# Fitting a nanobody to a bacterial transferase

How does a binder cover greasy side chains without stranding the charged and polar groups between them? This is the problem posed by a site on the hexapeptide repeat-containing transferase of Campylobacter upsaliensis, where loops and strands present both kinds of chemistry.

Target sequence: MNSSCTFMDRGGITIGDDVFIAPKVCLTTINHDFNPYNRKATFTKLIVIKDRVWIGINATICPGVTIGENSIIATGSVVTKDVPPNVIVGGNPAKILKRL

Starting nanobody (VHH): QVQLQESGGGLEQPGGSLRLSCATSGVIRGIVSIGWYRQAPGKQRELVATFLIFGYRKYADFVEGRFTISRDNAKNTVYLQMNGLRPEDTAVYYCHAIRFDWDSGEVDDYWGQGTQVTVSS

The predicted pose of the binder on its target:
């Protein structure tokens, strides 16, 4: 794991075997309630990264996301939903660019 | 651009063996998948076997352990060893690569010309 990665981890992060996480990747399990009377409240959701995933430079992985095995997260992507196995995703929000 | 050149196809009897080769040239940086598809007459192309990132080998279910994908990085060549051939394996076999440009995010498919494999019934 690259030393410049940012972890906002209160919900847990599970990482499989042979995972590469490039610099400036943000893995966040924390979000805040939009309710103005409860803005100090946080909620957390587990991030799961399966085996043989490659996460490109400066990507953001949002709370509760599972990234399926053998998948590639393109540079600069914002991953807001689960990523199935064997795909390349990219963009903000990330979408499937190619099935492997 | 990636150039793919297949060889090794031919006619074989049921139970026989063939070894396909795919020589890769051109811009090979960024290849994230390289392997084999096949297309029988009247059918859609289907995956046979491919290398993914980290050296992972993905096989279609119908392979049933009969085919093995391998590679020689010094020769930029990917092989498909086909054993236990059956008449239903008759198809044109295509080398296929996916190249991913990490800087631009562009994804492109590359196909060879195909090599015919025929297994007599």
């Amino acid at each position: 794991m690259n030393s410049s990665c940012t972890f906002m981890d209160r919900g847990g992060i599970t990482i499989g075997d042979d995972v590469f996480i490039a610099p400036k990747v943000c893995l966040t399990t924390i979000n805040h309630d939009f309710n103005p009377y409860n803005r100090k409240a946080t909620f957390t959701k587990l991030i799961v990264i399966k085996d043989r995933v490659w996460i490109g430079i400066n990507a953001t992985i949002c709370p509760g996301v599972t990234i399926g095995e053998n998948s590639i997260i393109a540079t600069g992507s914002v991953v807001t939903k689960d990523v199935p196995p064997n795909v390349i995703v990219g963009g903000n929000p990330a979408k499937i660019l190619k099935r492997l | 651009q990636v150039q793919l050149q297949e060889s090794g196809g031919g006619l074989e009897q049921p139970g026989g063996s063939l070894r396909l080769s795919c020589a890769t040239s051109g811009v090979i940086r960024g290849i994230v998948s390289i392997g084999w598809y096949r297309q029988a007459p009247g059918k859609q192309r289907e995956l046979v076997a491919t290398f993914l990132i980290f050296g992972y080998r993905k096989y279609a279910d119908f392979v049933e352990g009969r085919f093995t994908i391998s590679r020689d990085n010094a020769k930029n060549t990917v092989y498909l060893q086909m054993n236990g051939l059956r008449p239903e394996d008759t198809a044109v076999y295509y080398c296929h690569a996916i190249r991913f440009d990490w800087d631009s995010g562009e994804v492109d498919d590359y196909w060879g010309q195909g090599t015919q494999v025929t297994v007599s019934s």

The structures and effects on binding described here are a model's predictions, plausible but unmeasured. Numbering runs sequentially along each chain and follows no antibody scheme. Each step alters the binder and is compared with the baseline, the best design so far.

## The patch around target W54 and T75

Step 1. What does I to L at position 53, in the CDR2 loop, do?

Result: It is expected to help, and enters the baseline. Isoleucine touches target I72, whereas leucine reaches target W54 as well. Branching farther from the backbone probably lets it fit against both hydrophobic side chains.

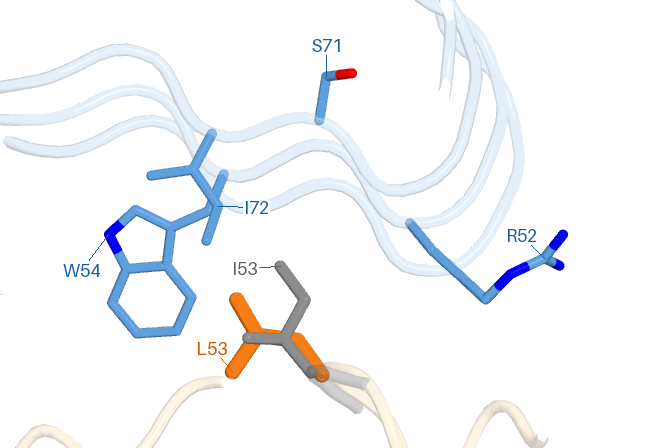
I to L at position 53, with the old side chain gray, the new one orange, and target residues including W54 and I72 blue. Each close-up shows one of several predicted models, with close polar atoms joined by dashes; the description keeps to bonds found in a majority of the models.

Step 2. What about G to H at position 105, in CDR3?

Result: Little change is expected, so glycine stays. Glycine only grazes target L97. Histidine rests against target A74 and L97 and hydrogen-bonds to the T75 backbone, while binder W102 gains target G56 and A74. These added contacts leave the neutral outcome unexplained.

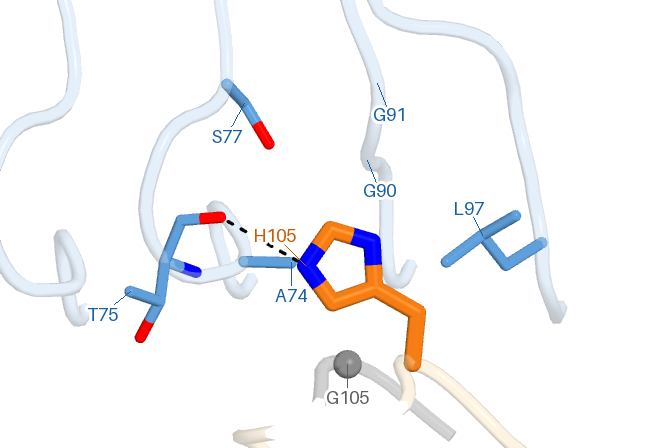
G to H at position 105, near target A74, T75 and L97.

Step 3. How does W to M at position 102, in CDR3, fare?

Result: This substitution is expected to help and is carried forward. Tryptophan lies against target W54 and I72. Methionine meets target W54, G56, A74 and T75, and its backbone hydrogen-bonds to that of T75. Binder D103 also gains a hydrogen bond to target T75, though binder F54 leaves target W54. A slimmer, flexible side chain may let the loop settle closer.

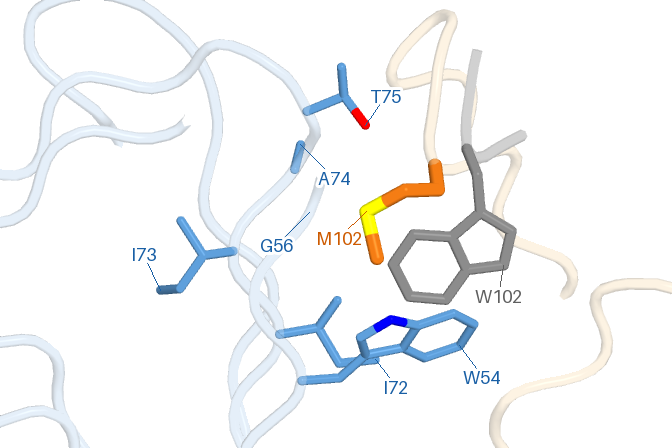
W to M at position 102, near target W54, G56, A74 and T75.

## The target's strands and the edge at R52 and N70

Step 4. What follows from Y to Q at position 56, F to L at 100, M to N at 102 and V to D at 107?

Result: Together they are expected to hurt badly and are dropped. No reliable binding arrangement emerges. The old residues cover target R52, W54, I72, I88 and K98, among others, so lost nonpolar surface is a plausible cause, though no single substitution can be blamed.

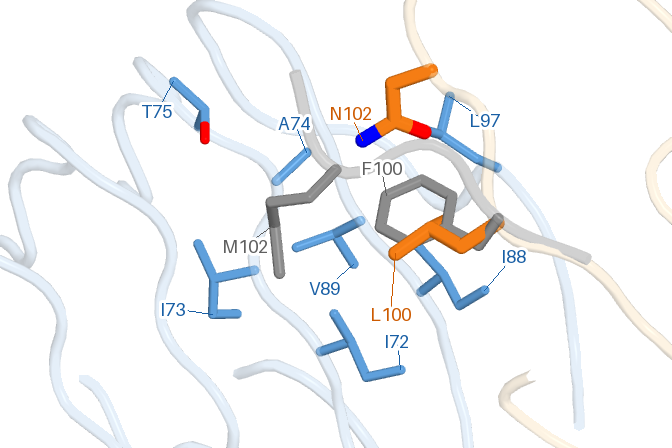
M to N at position 102 and F to L at 100, laid onto the baseline's pose near target I72, T75 and I88.

Step 5. And L to R at position 53, K to R at 58, I to F at 98 and D to E at 103?

Result: The set is expected to hurt greatly, so the baseline stands. Binder R53 gives up target I72 and bonds to the target R52 backbone. Binder R58 adds target N86, and binder F98 adds target I88, but positions 102 and 103 lose their hydrogen bonds to target T75. The losses may outweigh the extra packing.

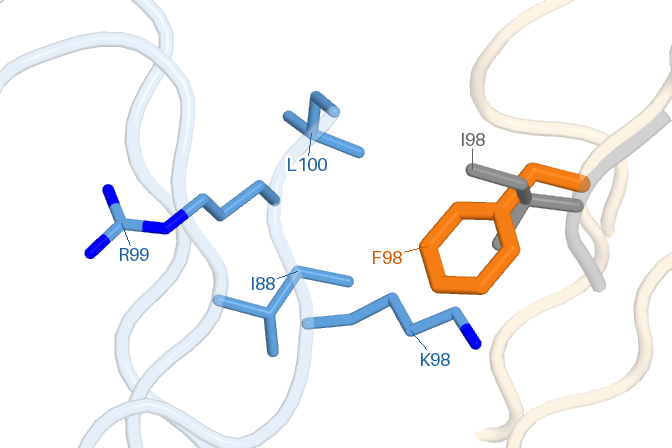
I to F at position 98, near target I88, K98 and L100.

Step 6. Does L to I at position 52, in CDR2, matter?

Result: It is expected to hurt, and leucine stays. Both isomers touch target L100, but isoleucine trades target N70 for N86. Since they are similarly greasy, shape is the likely cause.

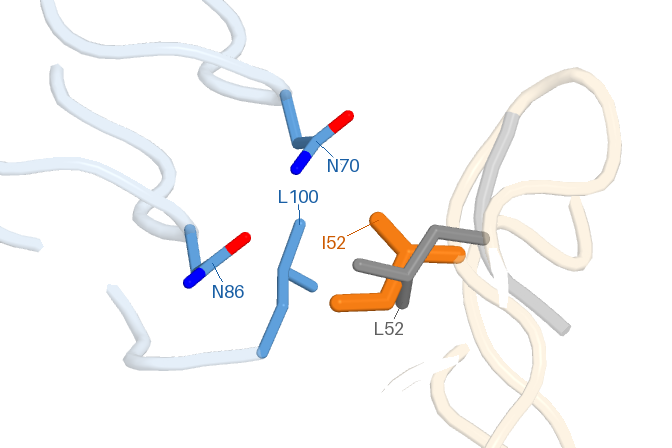
L to I at position 52, near target N70, N86 and L100.

Step 7. What comes of V to I at position 32, in CDR1, with Y to I at 56, F to L at 100 and D to N at 103?

Result: They are expected to hurt severely, and none is kept. The old residues engage target R52, N70, I72, A74, T75 and I88. The variant cannot be placed with confidence, so its contacts offer no explanation.

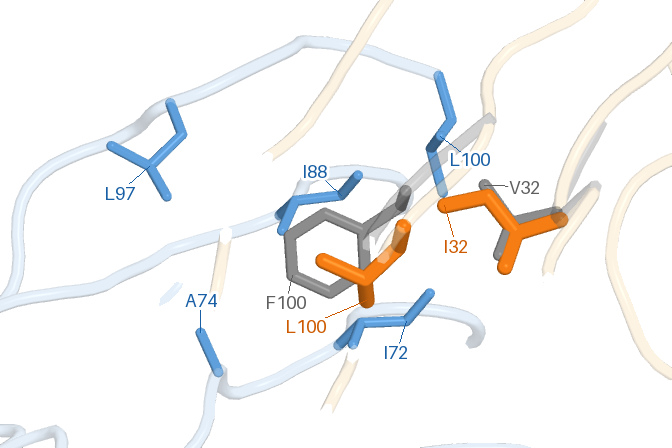
V to I at position 32 and F to L at 100, near target I72, A74 and I88.

Step 8. What does Y to W at position 56, in CDR2, change?

Result: Predicted binding is about level, and tyrosine remains. Tryptophan keeps target R52 but loses N70. Either aromatic ring may give the arginine an adequate face to lie against.

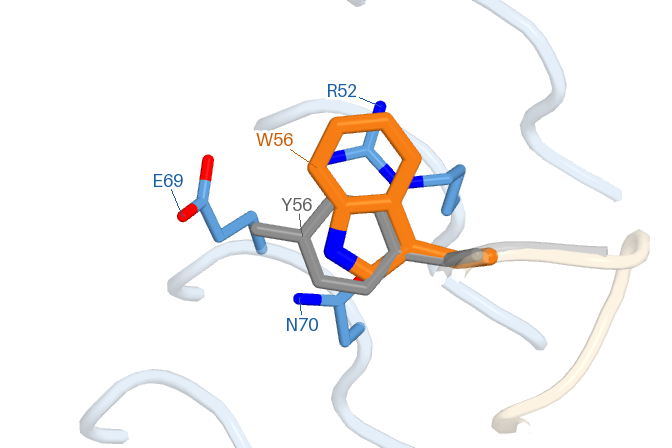
Y to W at position 56, near target R52 and N70.

Step 9. How about L to F at position 53, F to I at 54, Y to R at 56 and V to L at 107?

Result: This combination is expected to hurt greatly and is discarded. The baseline residues touch target D18, R52, W54, N70, I72 and K98, while the variant has no dependable placement. Reshaping CDR2 and bringing a positive charge near target R52 could both contribute.

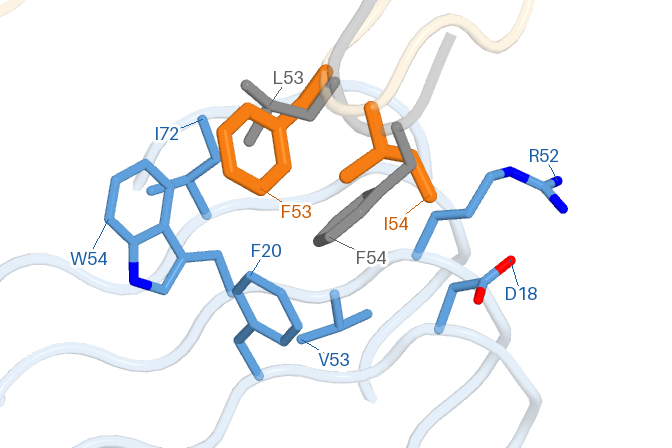
L to F at position 53 and F to I at 54, laid onto the baseline's pose near target D18, R52, W54 and I72.

## The target loops facing CDR2 and CDR3

Step 10. What happens with D to Q at position 103, in CDR3?

Result: No real difference is expected, so aspartate stays. Glutamine only brushes target T75, losing aspartate's hydrogen bond. Binder M102 gains a backbone hydrogen bond to that residue, which may compensate.

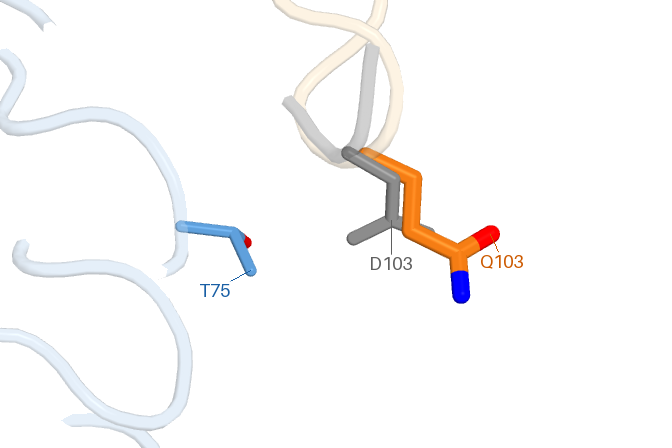
D to Q at position 103, beside target T75.

Step 11. What of L to E at position 52, L to R at 53, G to P at 105 and V to F at 107?

Result: The group is expected to hurt badly and is set aside. Binder E52 hydrogen-bonds to target N70 but loses target L100, while binder R53 bonds to the backbone of target R52 and N70. Binder P105 and F107 reach target A74 and L97 respectively, yet binder Y56 loses target N70 and binder F100 loses target A74. The new hydrogen bonds may not repay the cost of pulling charged groups out of water.

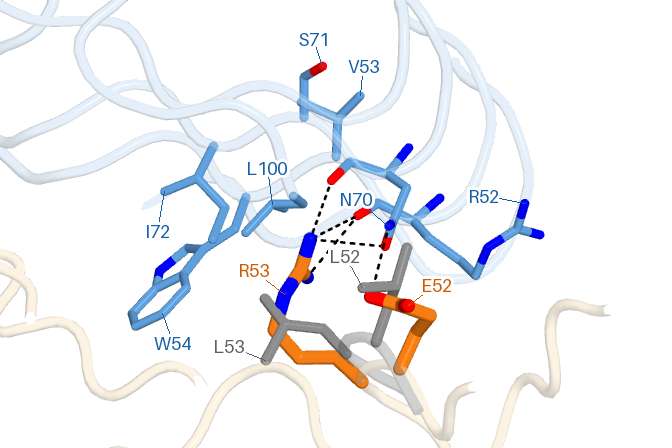
L to E at position 52 and L to R at 53, near target R52, W54, N70 and L100.

Step 12. Does F to M at position 54, in CDR2, make a difference?

Result: It is expected to be roughly neutral, and phenylalanine is retained. Both side chains lie against target D18 and R52, suggesting that reach matters more here than a ring.

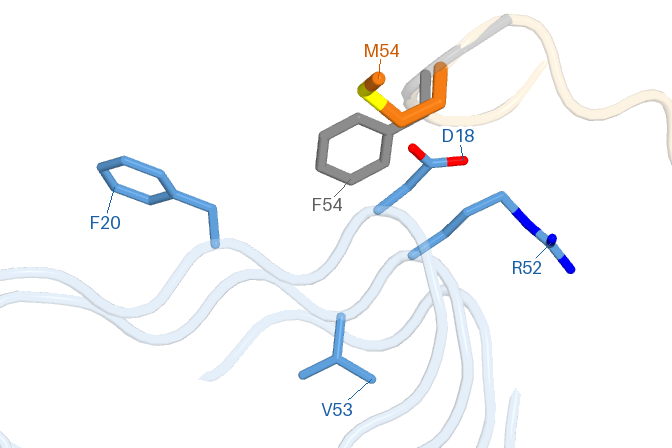
F to M at position 54, near target D18 and R52.

Step 13. How does CDR3 respond to R to K at position 99, F to V at 100, D to E at 103 and G to H at 105?

Result: The set is expected to help, and all four enter the baseline. Binder H105 meets target A74, G90 and L97 and hydrogen-bonds to the backbone of T75 and G91. Binder V100 keeps target I88 but releases I72 and A74. Binder E103 rests on target T75 without aspartate's hydrogen bond, and position 99 still makes no lasting contact. Binder V107 gains target I88 and L97, while binder M102 loses target G56. This step alone cannot apportion the credit.

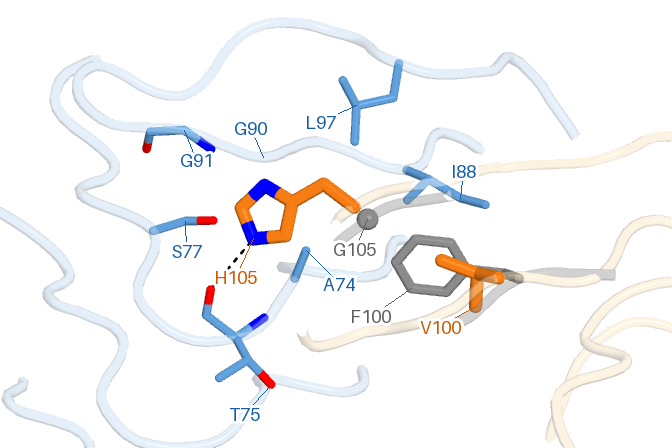
G to H at position 105 and F to V at 100, near target A74, T75, I88 and G91.

Step 14. What does H to G at position 105 do in this setting?

Result: The reversal is expected to hurt greatly, so histidine stays. Glycine loses the hydrogen bonds and only skims target A74 and L97. Binder D109 adds packing with target K98, but binder V100 loses target I88, and binder M102 loses target I72 and A74. Histidine appears to anchor the loop. Since it is neutral in step 2, its value probably depends on its neighbours, perhaps on room left by the smaller binder V100.

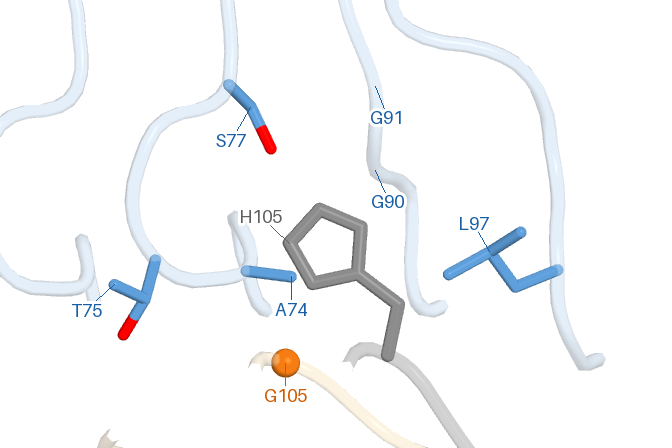
H to G at position 105, near target A74, T75, G91 and L97.

## The surfaces around target I88 and D18

Step 15. What is the effect of I to K at position 98, in CDR3?

Result: It is expected to hurt severely, and isoleucine remains. Isoleucine lies against target K98 and L100, whereas lysine yields no trustworthy complex. A positive charge is probably ill suited beside a leucine and another lysine.

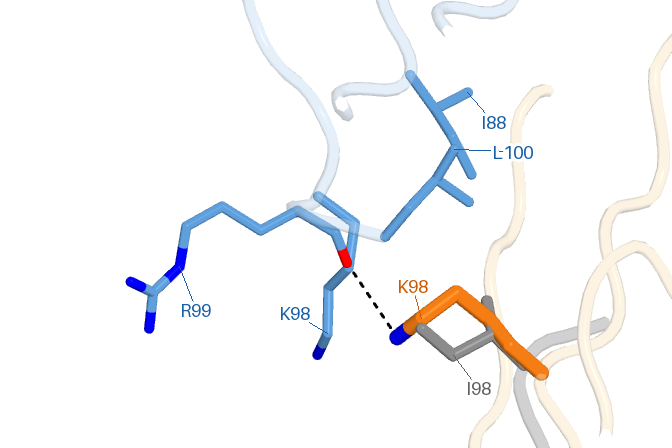
I to K at position 98, near target I88, K98 and L100.

Step 16. How does F to V at position 54 compare?

Result: Valine is expected to hurt and is not adopted. It keeps target R52 but exchanges D18 for N70, and neighbouring binder L53 loses target W54 and I72. Unlike methionine, this short, branched residue may lack the reach to keep CDR2 seated.

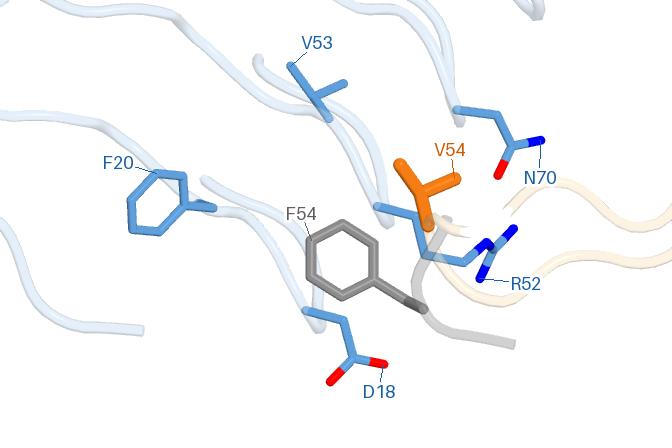
F to V at position 54, near target D18, R52 and N70.

Step 17. What about V to E at position 100?

Result: Glutamate is expected to hurt badly, so valine stays. Valine sits against target I88, while the variant finds no convincing placement. Burying a carboxylate against that hydrocarbon is probably costly.

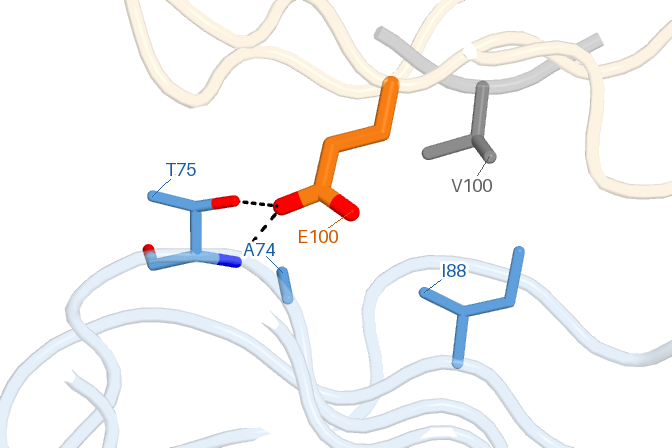
V to E at position 100, near target A74, T75 and I88.

## The whole interface

The best design is the baseline from step 13, predicted to bind far better than the start. It carries I to L at position 53, R to K at 99, F to V at 100, W to M at 102, D to E at 103 and G to H at 105.

Final sequence: QVQLQESGGGLEQPGGSLRLSCATSGVIRGIVSIGWYRQAPGKQRELVATFLLFGYRKYADFVEGRFTISRDNAKNTVYLQMNGLRPEDTAVYYCHAIKVDMESHEVDDYWGQGTQVTVSS

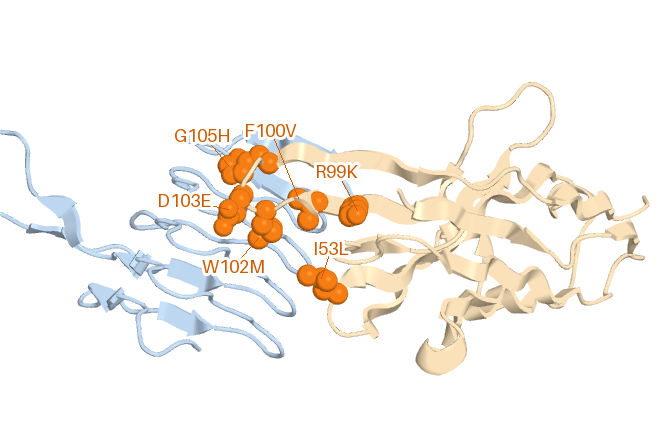
The final complex, with the target pale blue, the binder pale orange and the substituted side chains as orange spheres.

In the binder's CDR2, the predictions favor leucine over isoleucine at both 52 and 53, facing target N70, L100, W54 and I72. Beside target R52, they accept phenylalanine or methionine at 54 and tyrosine or tryptophan at 56.

In CDR3, they favor hydrophobic residues at 98 and 100, against target L100 and I88, and flexible methionine at 102. Histidine at 105, in the company of the other CDR3 substitutions, joins that methionine in bonding to the target backbone. Position 103 appears more tolerant. Binder V32 and V107 add packing, binder K58 bonds to the target L100 backbone, and binder D109 forms a salt bridge with target K98, though none of these is tested alone.

The predictions argue against lysine at binder position 98, glutamate at 100, valine at 54 and glycine at 105 in the final loop. More tentatively, they disfavor trading hydrophobic packing for charged side chains, even where these add hydrogen bonds.